Biochemist: What is the target, and where does the design start?

Structural biologist: The target is the TATA binding protein of transcription factor TFIID from Haloferacaceae, possibly just one domain. The binder is an antibody Fv, numbered sequentially along each chain. All structures and shifts in binding here are computed, and none is confirmed by measurement.

Biochemist: The target reads: MVFTCDLENSINLSALAIHAGLENVEYEPEQFPGLIFRPPSIDSVALVFATGKVVITGVTNESLAADTIESVITLLEGVGM

The starting design reads: VH: QVQLVQSGAEVKKPGESVKVSCKASGYTFTDYYLHWVRQAPGQGLEWMGWIYPEDGDTQYNEKFKGRVTITADKSTSTAYMELSSLRSEDTAVYYCARLDYRSGYWGQGTTVTVSS VL: DIQMTQSPSSLSASVGDRVTITCKASQNILFLLAWYQQKPGKAPKLLISSASKLQSGVPSRFSGSGSGTDFTLTISSLQPEDFATYFCQQDFQSPRTFGQGTKVEIK

This is the structural model for those sequences.
């Protein structure tokens, strides 16, 4: 399943990557503009963009999607975004 | 602290246009979408559109069918909403608002009265 | 666009009552829902974000719950300053959309 949401604020992807732990993210902006976040406890992928758009994929149900976006929001709160 | 300060009340006749300003302070203006929302007397909130000031991208409620234009001036941190071809049913309070996933800041509102 | 539907449109209650307002989204919005309070002649004030996250300075008698499509705002013991109109707004996608509002009146 794929969920696309829009948080409607700018995100500093470099700061987010450092806070998330480099083992949990792929951020190569010259190759792909988004940050690829793999929550350690959830079998899912979040693509996070500087515009505030988030794409959740690799989930089999809506509950896993909610857990994934909650992980993203927790990271954002951790860096004051 | 985040503030959105709007221009003053307007009285207009049918067929005229109105342009309402919204000056933002206390945050990075280009980092957030800015919305325009109106409320007719005794009615609910009606979304008009948004602008992303960083690149000037906009989306409009198609109910207004090209009568609304939203712009932003990054140098003054000010957004504008212009509504053309005014009708009596456009009488409302017009708000600008910064609405994101965890916060909502609203201007004080601008009353626009359309009467003959 | 995601349509937001509130129930009831209005209610009458006394000080001390428990008040429950519901909001239904036309599609799954996960938990990305906000609740606002609006008093006559004033701009809306954010009470709750992300379905249940109480905003700073908002009394603990306000609480929110729900996920998916069905959401609830609860006021555990209504106070005189709580007589207002309440509305929900989804934060899931653009454009942001609003419930039609619930007016809470003194009985």
């Amino acid at each position: 399943m794929v969920f696309t949401c829009d948080l409607e604020n700018s995100i500093n992807l470099s700061a987010l990557a450092i806070h998330a732990g480099l083992e949990n993210v792929e951020y190569e902006p010259e190759q792909f503009p988004g940050l690829i976040f793999r929550p350690p406890s959830i079998d899912s992928v979040a693509l996070v963009f500087a515009t505030g758009k988030v794409v959740i994929t690799g989930v089999t149900n809506e509950s896993l999607a909610a857990d994934t976006i909650e992980s993203v929001i927790t990271l954002l709160e951790g860096v004051g975004m | 602290q985040v503030q959105l300060v709007q221009s003053g009340a307007e009285v207009k006749k049918p067929g005229e246009s109105v342009k309402v300003s919204c000056k933002a302070s206390g945050y990075t203006f280009t980092d957030y979408y800015l919305h325009w929302v109106r409320q007719a007397p005794g009615q609910g909130l009606e979304w008009m559109g948004w602008i992303y000031p960083e690149d000037g991208d906009t989306q409009y409620n198609e109910k207004f069918k090209g009568r609304v234009t939203i712009t932003a001036d990054k140098s003054t941190s000010t957004a504008y909403m212009e509504l053309s071809s005014l009708r009596s049913e456009d009488t409302a309070v017009y708000y600008c608002a910064r609405l994101d996933y965890r916060s909502g800041y609203w201007g004080q509102g601008t009353t626009v009265t359309v009467s003959s | 666009d995601i349509q937001m539907t509130q129930s009831p449109s209005s209610l009458s209650a006394s000080v001390g009552d428990r008040v429950t307002i519901t909001c239904k989204a036309s599609q799954n919005i996960l938990f990305l829902l906000a609740w606002y309070q609006q008093k006559p002649g004033k701009a809306p004030k954010l009470l709750i974000s992300s379905a249940s996250k109480l905003q700073s300075g908002v009394p603990s008698r306000f609480s929110g719950s729900g996920s998916g499509t069905d959401f609830t705002l609860t006021i555990s013991s209504l106070q005189p300053e709580d007589f207002a109109t309440y509305f929900c707004q989804q934060d899931f996608q653009s454009p942001r959309t609003f419930g039609q509002g619930t007016k809470v009146e003194i009985k």

How does it sit?

Structural biologist: It covers a target strand, the following loop and a helix. Heavy-chain Tyr33 and His35 and light-chain Ser94 and Arg96 surround target Glu8. Light-chain Phe92 and heavy-chain Tyr101 make backbone hydrogen bonds with target Asp6 and Leu7, respectively, while light-chain Leu30 and Phe31 rest against the helix.

Biochemist: What does heavy-chain Tyr32Thr + light-chain Leu30Ser do?

Structural biologist: Computed binding goes up. In CDR-H1, threonine trades the tyrosine's contact with target Asn9 for a hydrogen bond to the Glu8 backbone. In CDR-L1, serine gives up target Phe3, Ala65 and Ile69 and meets Ala66. The new bond may outweigh the lost packing, though neither change is isolated. This candidate becomes the parent sequence.

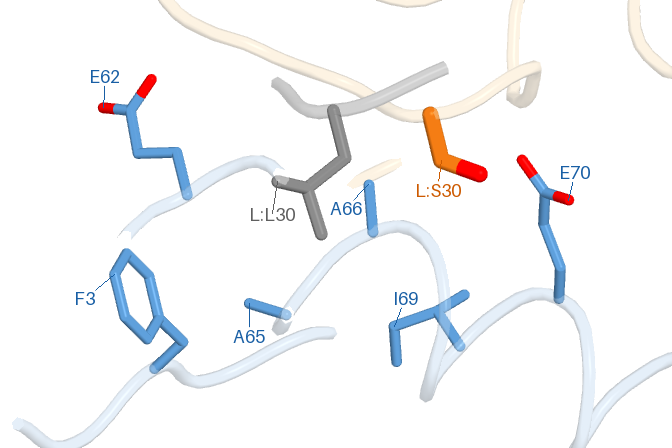
Light-chain Leu30Ser near target Phe3, Ala65, Ala66 and Ile69, with the old side chain gray, the new one orange and target residues blue. Only one of the repeated predictions is pictured each time, with dashes for its possible hydrogen bonds; the text counts only contacts that most of the models share.

Biochemist: And light-chain Asn28Leu + Leu32Phe?

Structural biologist: It is a far poorer predicted binder, so the parent sequence stays. Previously, light-chain Asn28 lies against target Glu62 and Leu32 against target Ile73. The candidate cannot be placed reliably, so its contacts offer no explanation.

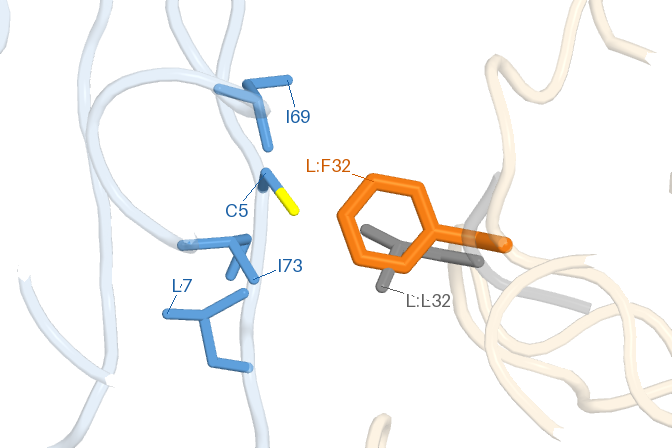
Light-chain Leu32Phe beside target Cys5, Leu7, Ile69 and Ile73.

Biochemist: How about heavy-chain Asp100Asn + light-chain Ser30Leu?

Structural biologist: That outperforms the parent sequence in silico and replaces it. The CDR-H3 asparagine stays against target Glu8 and adds a hydrogen bond to Asn9, while the restored leucine again covers target Phe3, Ala65 and Ile69. Removing a negative charge beside a glutamate and covering a hydrophobic patch could both contribute.

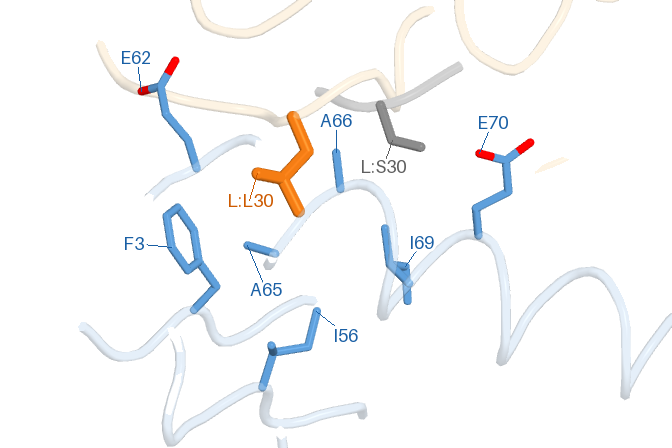
Light-chain Ser30Leu among target Phe3, Ala65, Ala66 and Ile69.

Biochemist: What happens with light-chain Phe92Leu + Ser94Arg, in CDR-L3?

Structural biologist: Computed binding drops sharply. Leucine keeps the backbone bond and target Cys5 but loses Phe3 and Thr4. Where serine only grazes the target, arginine forms a salt bridge with Asp6, yet also approaches the positive target Lys53. Heavy-chain Tyr33 loses its hydrogen bonds to both. Repulsion and thinner packing may outweigh the bridge, and neither change is kept.

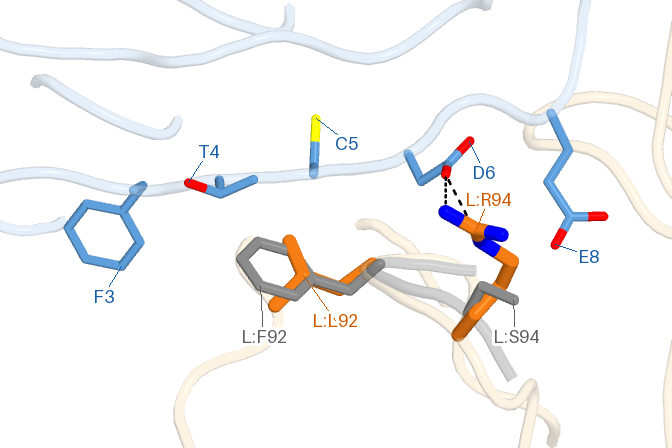
Light-chain Phe92Leu + Ser94Arg along target Phe3, Thr4, Cys5, Asp6 and Glu8.

Biochemist: What about heavy-chain Tyr33Phe + light-chain Arg96Lys?

Structural biologist: This candidate is inferior by the score and is set aside. Phenylalanine still meets target Glu8 but lacks the hydroxyl that bonds to target Asp6 and Lys53. Lysine loses the arginine's salt bridge with Glu8 and its bond to the Asp6 backbone, suggesting that charge alone cannot replace the guanidinium's reach and shape.

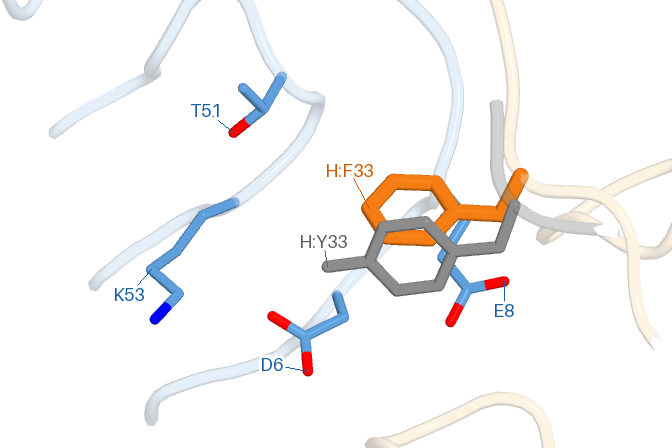
Heavy-chain Tyr33Phe near target Asp6, Glu8 and Lys53.

Biochemist: And light-chain Lys53Arg + Phe92Leu?

Structural biologist: It is expected to be a weaker binder, so the parent sequence holds. The CDR-L2 arginine preserves the lysine's salt bridge with target Glu77. Leucine again lets go of target Phe3 and Thr4, making it the likelier cause.

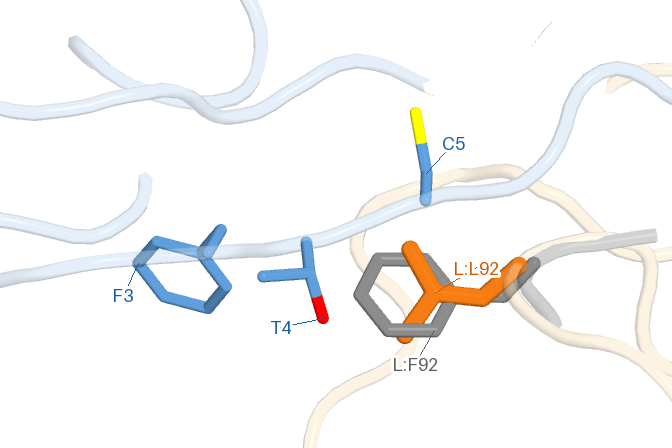
Light-chain Phe92Leu beside target Phe3, Thr4 and Cys5.

Biochemist: Suppose the changes are heavy-chain Tyr33Phe + light-chain Phe92Leu?

Structural biologist: The pair underperforms in silico and is dropped. Leucine retains target Phe3 here but still misses Thr4, and the hydroxyl bonds to target Asp6 and Lys53 disappear. Light-chain Ser94 gains hydrogen bonds to target Asp6 and Glu8, apparently without making up the difference.

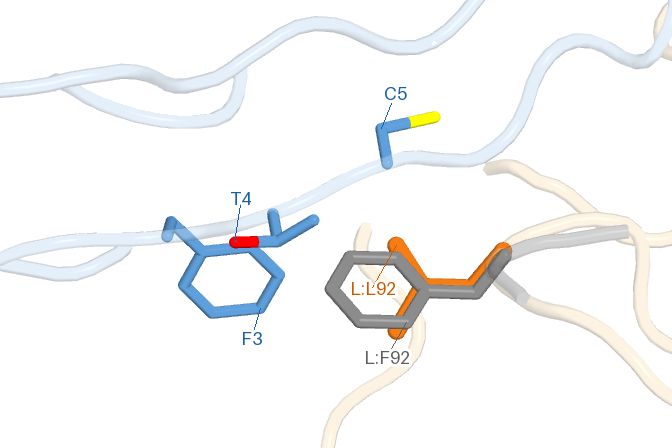
Light-chain Phe92Leu facing target Phe3, Thr4 and Cys5.

Biochemist: What comes of heavy-chain Arg102Lys + light-chain Lys53Arg?

Structural biologist: Computed binding is about level, and the parent sequence remains. The CDR-H3 lysine, like the arginine before it, lies against target Met81 and bonds to its backbone. The salt bridge to target Glu77 also survives. Both positions seem to accept either long, basic side chain.

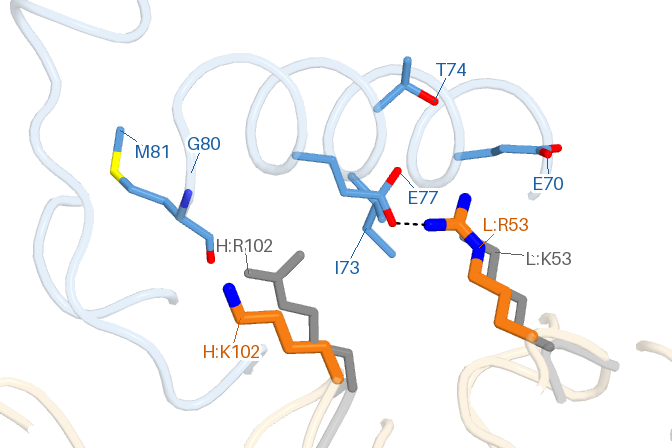
Heavy-chain Arg102Lys + light-chain Lys53Arg near target Glu77 and Met81.

Biochemist: How does light-chain Phe92His + Arg96Asn fare?

Structural biologist: It is far inferior by the score and goes no further. Histidine bonds to the target Thr4 backbone but forfeits the packing along Phe3, Thr4 and Cys5. Short, neutral asparagine hydrogen-bonds to target Glu8, losing the salt bridge and the bond to the Asp6 backbone. These polar contacts look like poor substitutes for a hydrophobic ring and a charge pair.

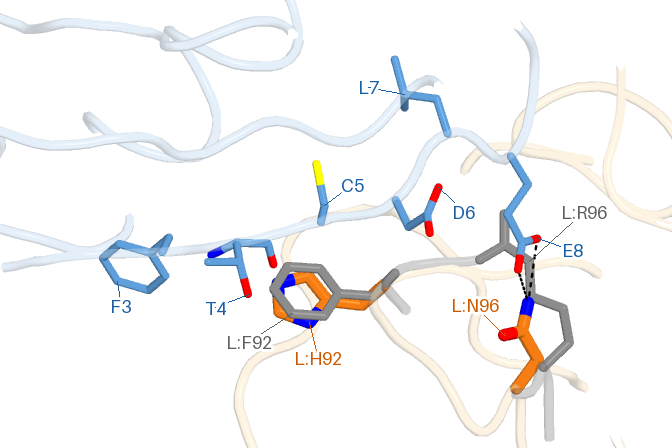
Light-chain Phe92His + Arg96Asn along target Phe3, Thr4, Cys5, Asp6 and Glu8.

Biochemist: And heavy-chain His35Lys + light-chain Lys53Val?

Structural biologist: Computed binding falls steeply, so both are discarded. The new lysine turns a hydrogen bond with target Glu8 into a salt bridge, but heavy-chain Tyr33 loses its bonds to target Asp6 and Lys53. Valine drops the bridge to target Glu77, although heavy-chain Arg102 picks one up. Either a disturbed Glu8 site or the lost light-chain contact could be responsible.

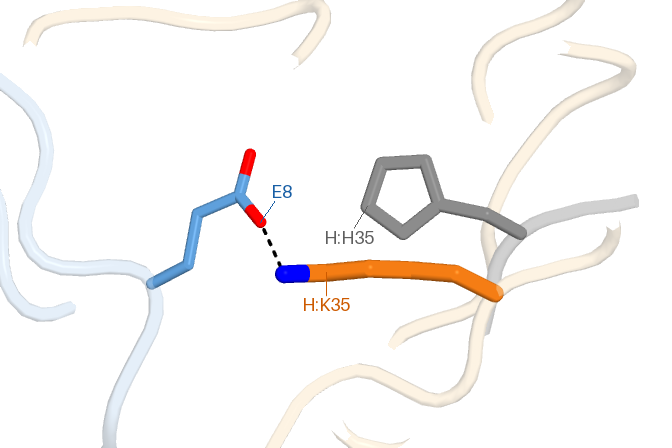
Heavy-chain His35Lys beside target Glu8.

Biochemist: What about heavy-chain Thr32Asp + light-chain Phe92Val?

Structural biologist: It is expected to bind much more weakly and is not kept. Aspartate loses the threonine's bond to the target Glu8 backbone and only brushes that acidic loop, where its charge may be unwelcome. Valine reaches target Phe3 and Cys5 but not Thr4, and the heavy-chain Tyr33 hydrogen bonds vanish too.

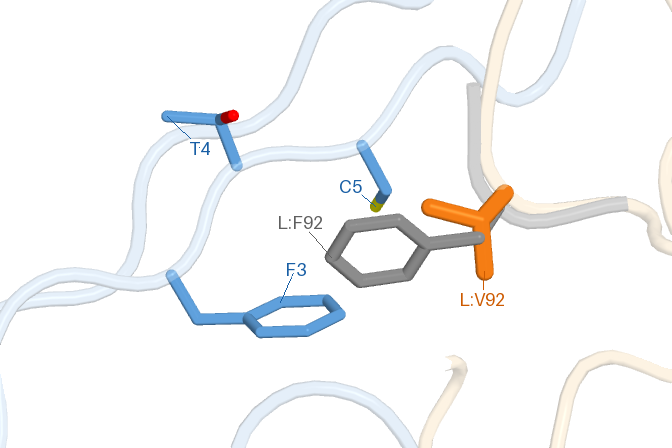
Light-chain Phe92Val near target Phe3, Thr4 and Cys5.

Biochemist: And light-chain Leu30Gly + Lys53Arg?

Structural biologist: That underperforms badly in silico, leaving the parent sequence in place. Glycine abandons target Phe3, Ala65 and Ile69, while arginine keeps the bridge to target Glu77. Since the arginine is tolerated earlier, glycine is the likelier cause. Serine loses the same packing in an improved candidate, so added loop flexibility may also matter.

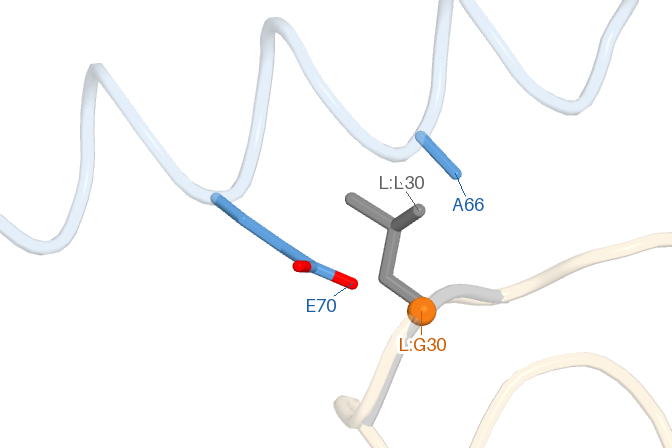
Light-chain Leu30Gly near target Ala66 and Glu70, with the old binder laid onto the new pose.

Biochemist: What does light-chain Asn28Arg + Phe31Val give?

Structural biologist: A better predicted binder, which becomes the parent sequence. Arginine gives up target Phe3 but replaces the hydrogen bond to Glu62 with a salt bridge. Valine keeps only target Glu70, releasing Ala66, Ile69 and Ile73, and light-chain Leu32 now meets Ile69. The charge pair may help, or the smaller residue may let the loop settle; the two are not separated.

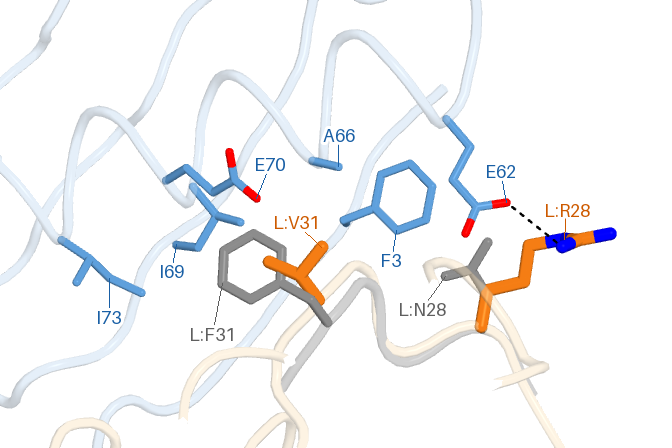
Light-chain Asn28Arg + Phe31Val beside target Phe3, Glu62, Ala66, Ile69, Glu70 and Ile73.

Biochemist: How about heavy-chain Asn100Tyr + light-chain Leu30Val?

Structural biologist: Computed binding goes down a long way, and neither is retained. Valine touches the same target residues as leucine. Tyrosine keeps the bond to target Asn9 but leaves Glu8 for Met81. Heavy-chain Tyr101 loses its backbone bond to target Leu7, and heavy-chain Arg102 shifts onto the helix, suggesting that the bulky ring distorts CDR-H3.

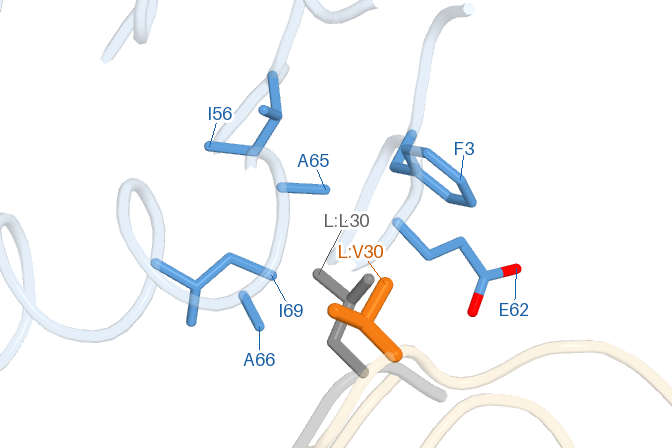
Light-chain Leu30Val among target Phe3, Ala65, Ala66 and Ile69.

Biochemist: And heavy-chain Arg102His + light-chain Phe92Tyr?

Structural biologist: It is roughly equal by the score, so the parent sequence stands. Histidine keeps the backbone bond to target Met81 but not the packing. Tyrosine loses target Phe3, stays against Thr4 and Cys5, and adds a bond to the Thr4 backbone. A six-membered aromatic ring seems to suit this strand.

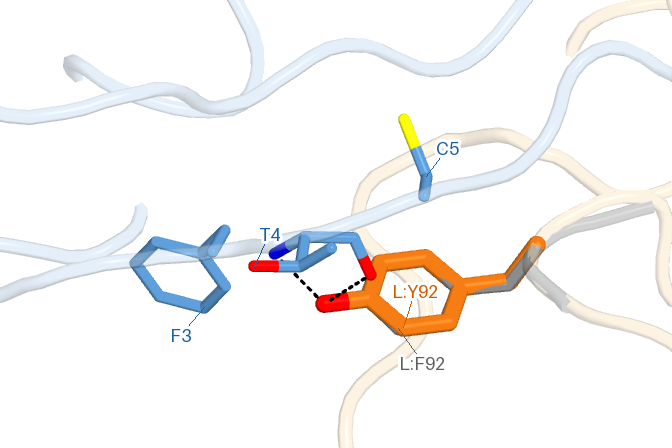
Light-chain Phe92Tyr beside target Phe3, Thr4 and Cys5.

Biochemist: Which design comes out best overall?

Structural biologist: The one carrying heavy-chain Tyr32Thr + Asp100Asn and light-chain Asn28Arg + Phe31Val, with light-chain Leu30 restored. It is a far better predicted binder than the start, and its interface is modelled with confidence.

Its sequence is: VH: QVQLVQSGAEVKKPGESVKVSCKASGYTFTDTYLHWVRQAPGQGLEWMGWIYPEDGDTQYNEKFKGRVTITADKSTSTAYMELSSLRSEDTAVYYCARLNYRSGYWGQGTTVTVSS VL: DIQMTQSPSSLSASVGDRVTITCKASQRILVLLAWYQQKPGKAPKLLISSASKLQSGVPSRFSGSGSGTDFTLTISSLQPEDFATYFCQQDFQSPRTFGQGTKVEIK

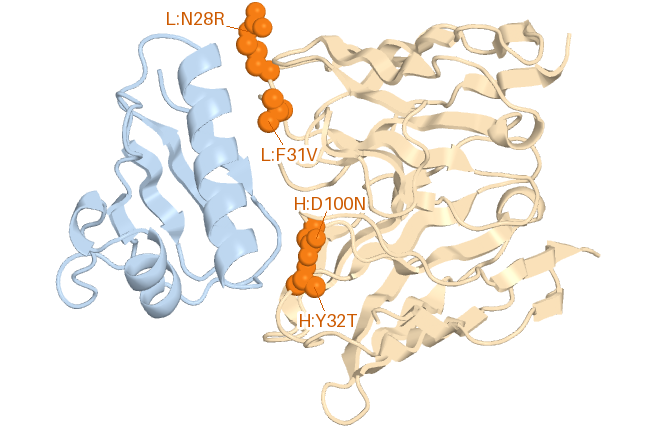
The whole final complex, with the target pale blue, the binder pale orange and side chains that differ from the start as orange spheres.

Biochemist: So what does this target want from a binder?

Structural biologist: Bearing in mind that every change comes paired, the predictions favor surrounding target Glu8 with light-chain Arg96, heavy-chain Tyr33 and His35, and compact, neutral hydrogen-bonding residues at heavy-chain 32 and 100. Heavy-chain Tyr101 holds the backbone at target Leu7, and light-chain 92 does so at Asp6, preferably as phenylalanine or tyrosine.

Along the helix, they favor light-chain Leu30 on the hydrophobic patch and basic residues at light-chain 28 and 53, facing target Glu62 and Glu77. Valine suffices at light-chain 31, and heavy-chain 102 tolerates arginine, lysine or histidine.

They argue against an acid at heavy-chain 32, bulk at heavy-chain 100, glycine at light-chain 30, and smaller side chains at light-chain 92 or 96. Extra positive charge at heavy-chain 35 or light-chain 94 also looks best avoided, since a new salt bridge there comes with the loss of neighbouring bonds.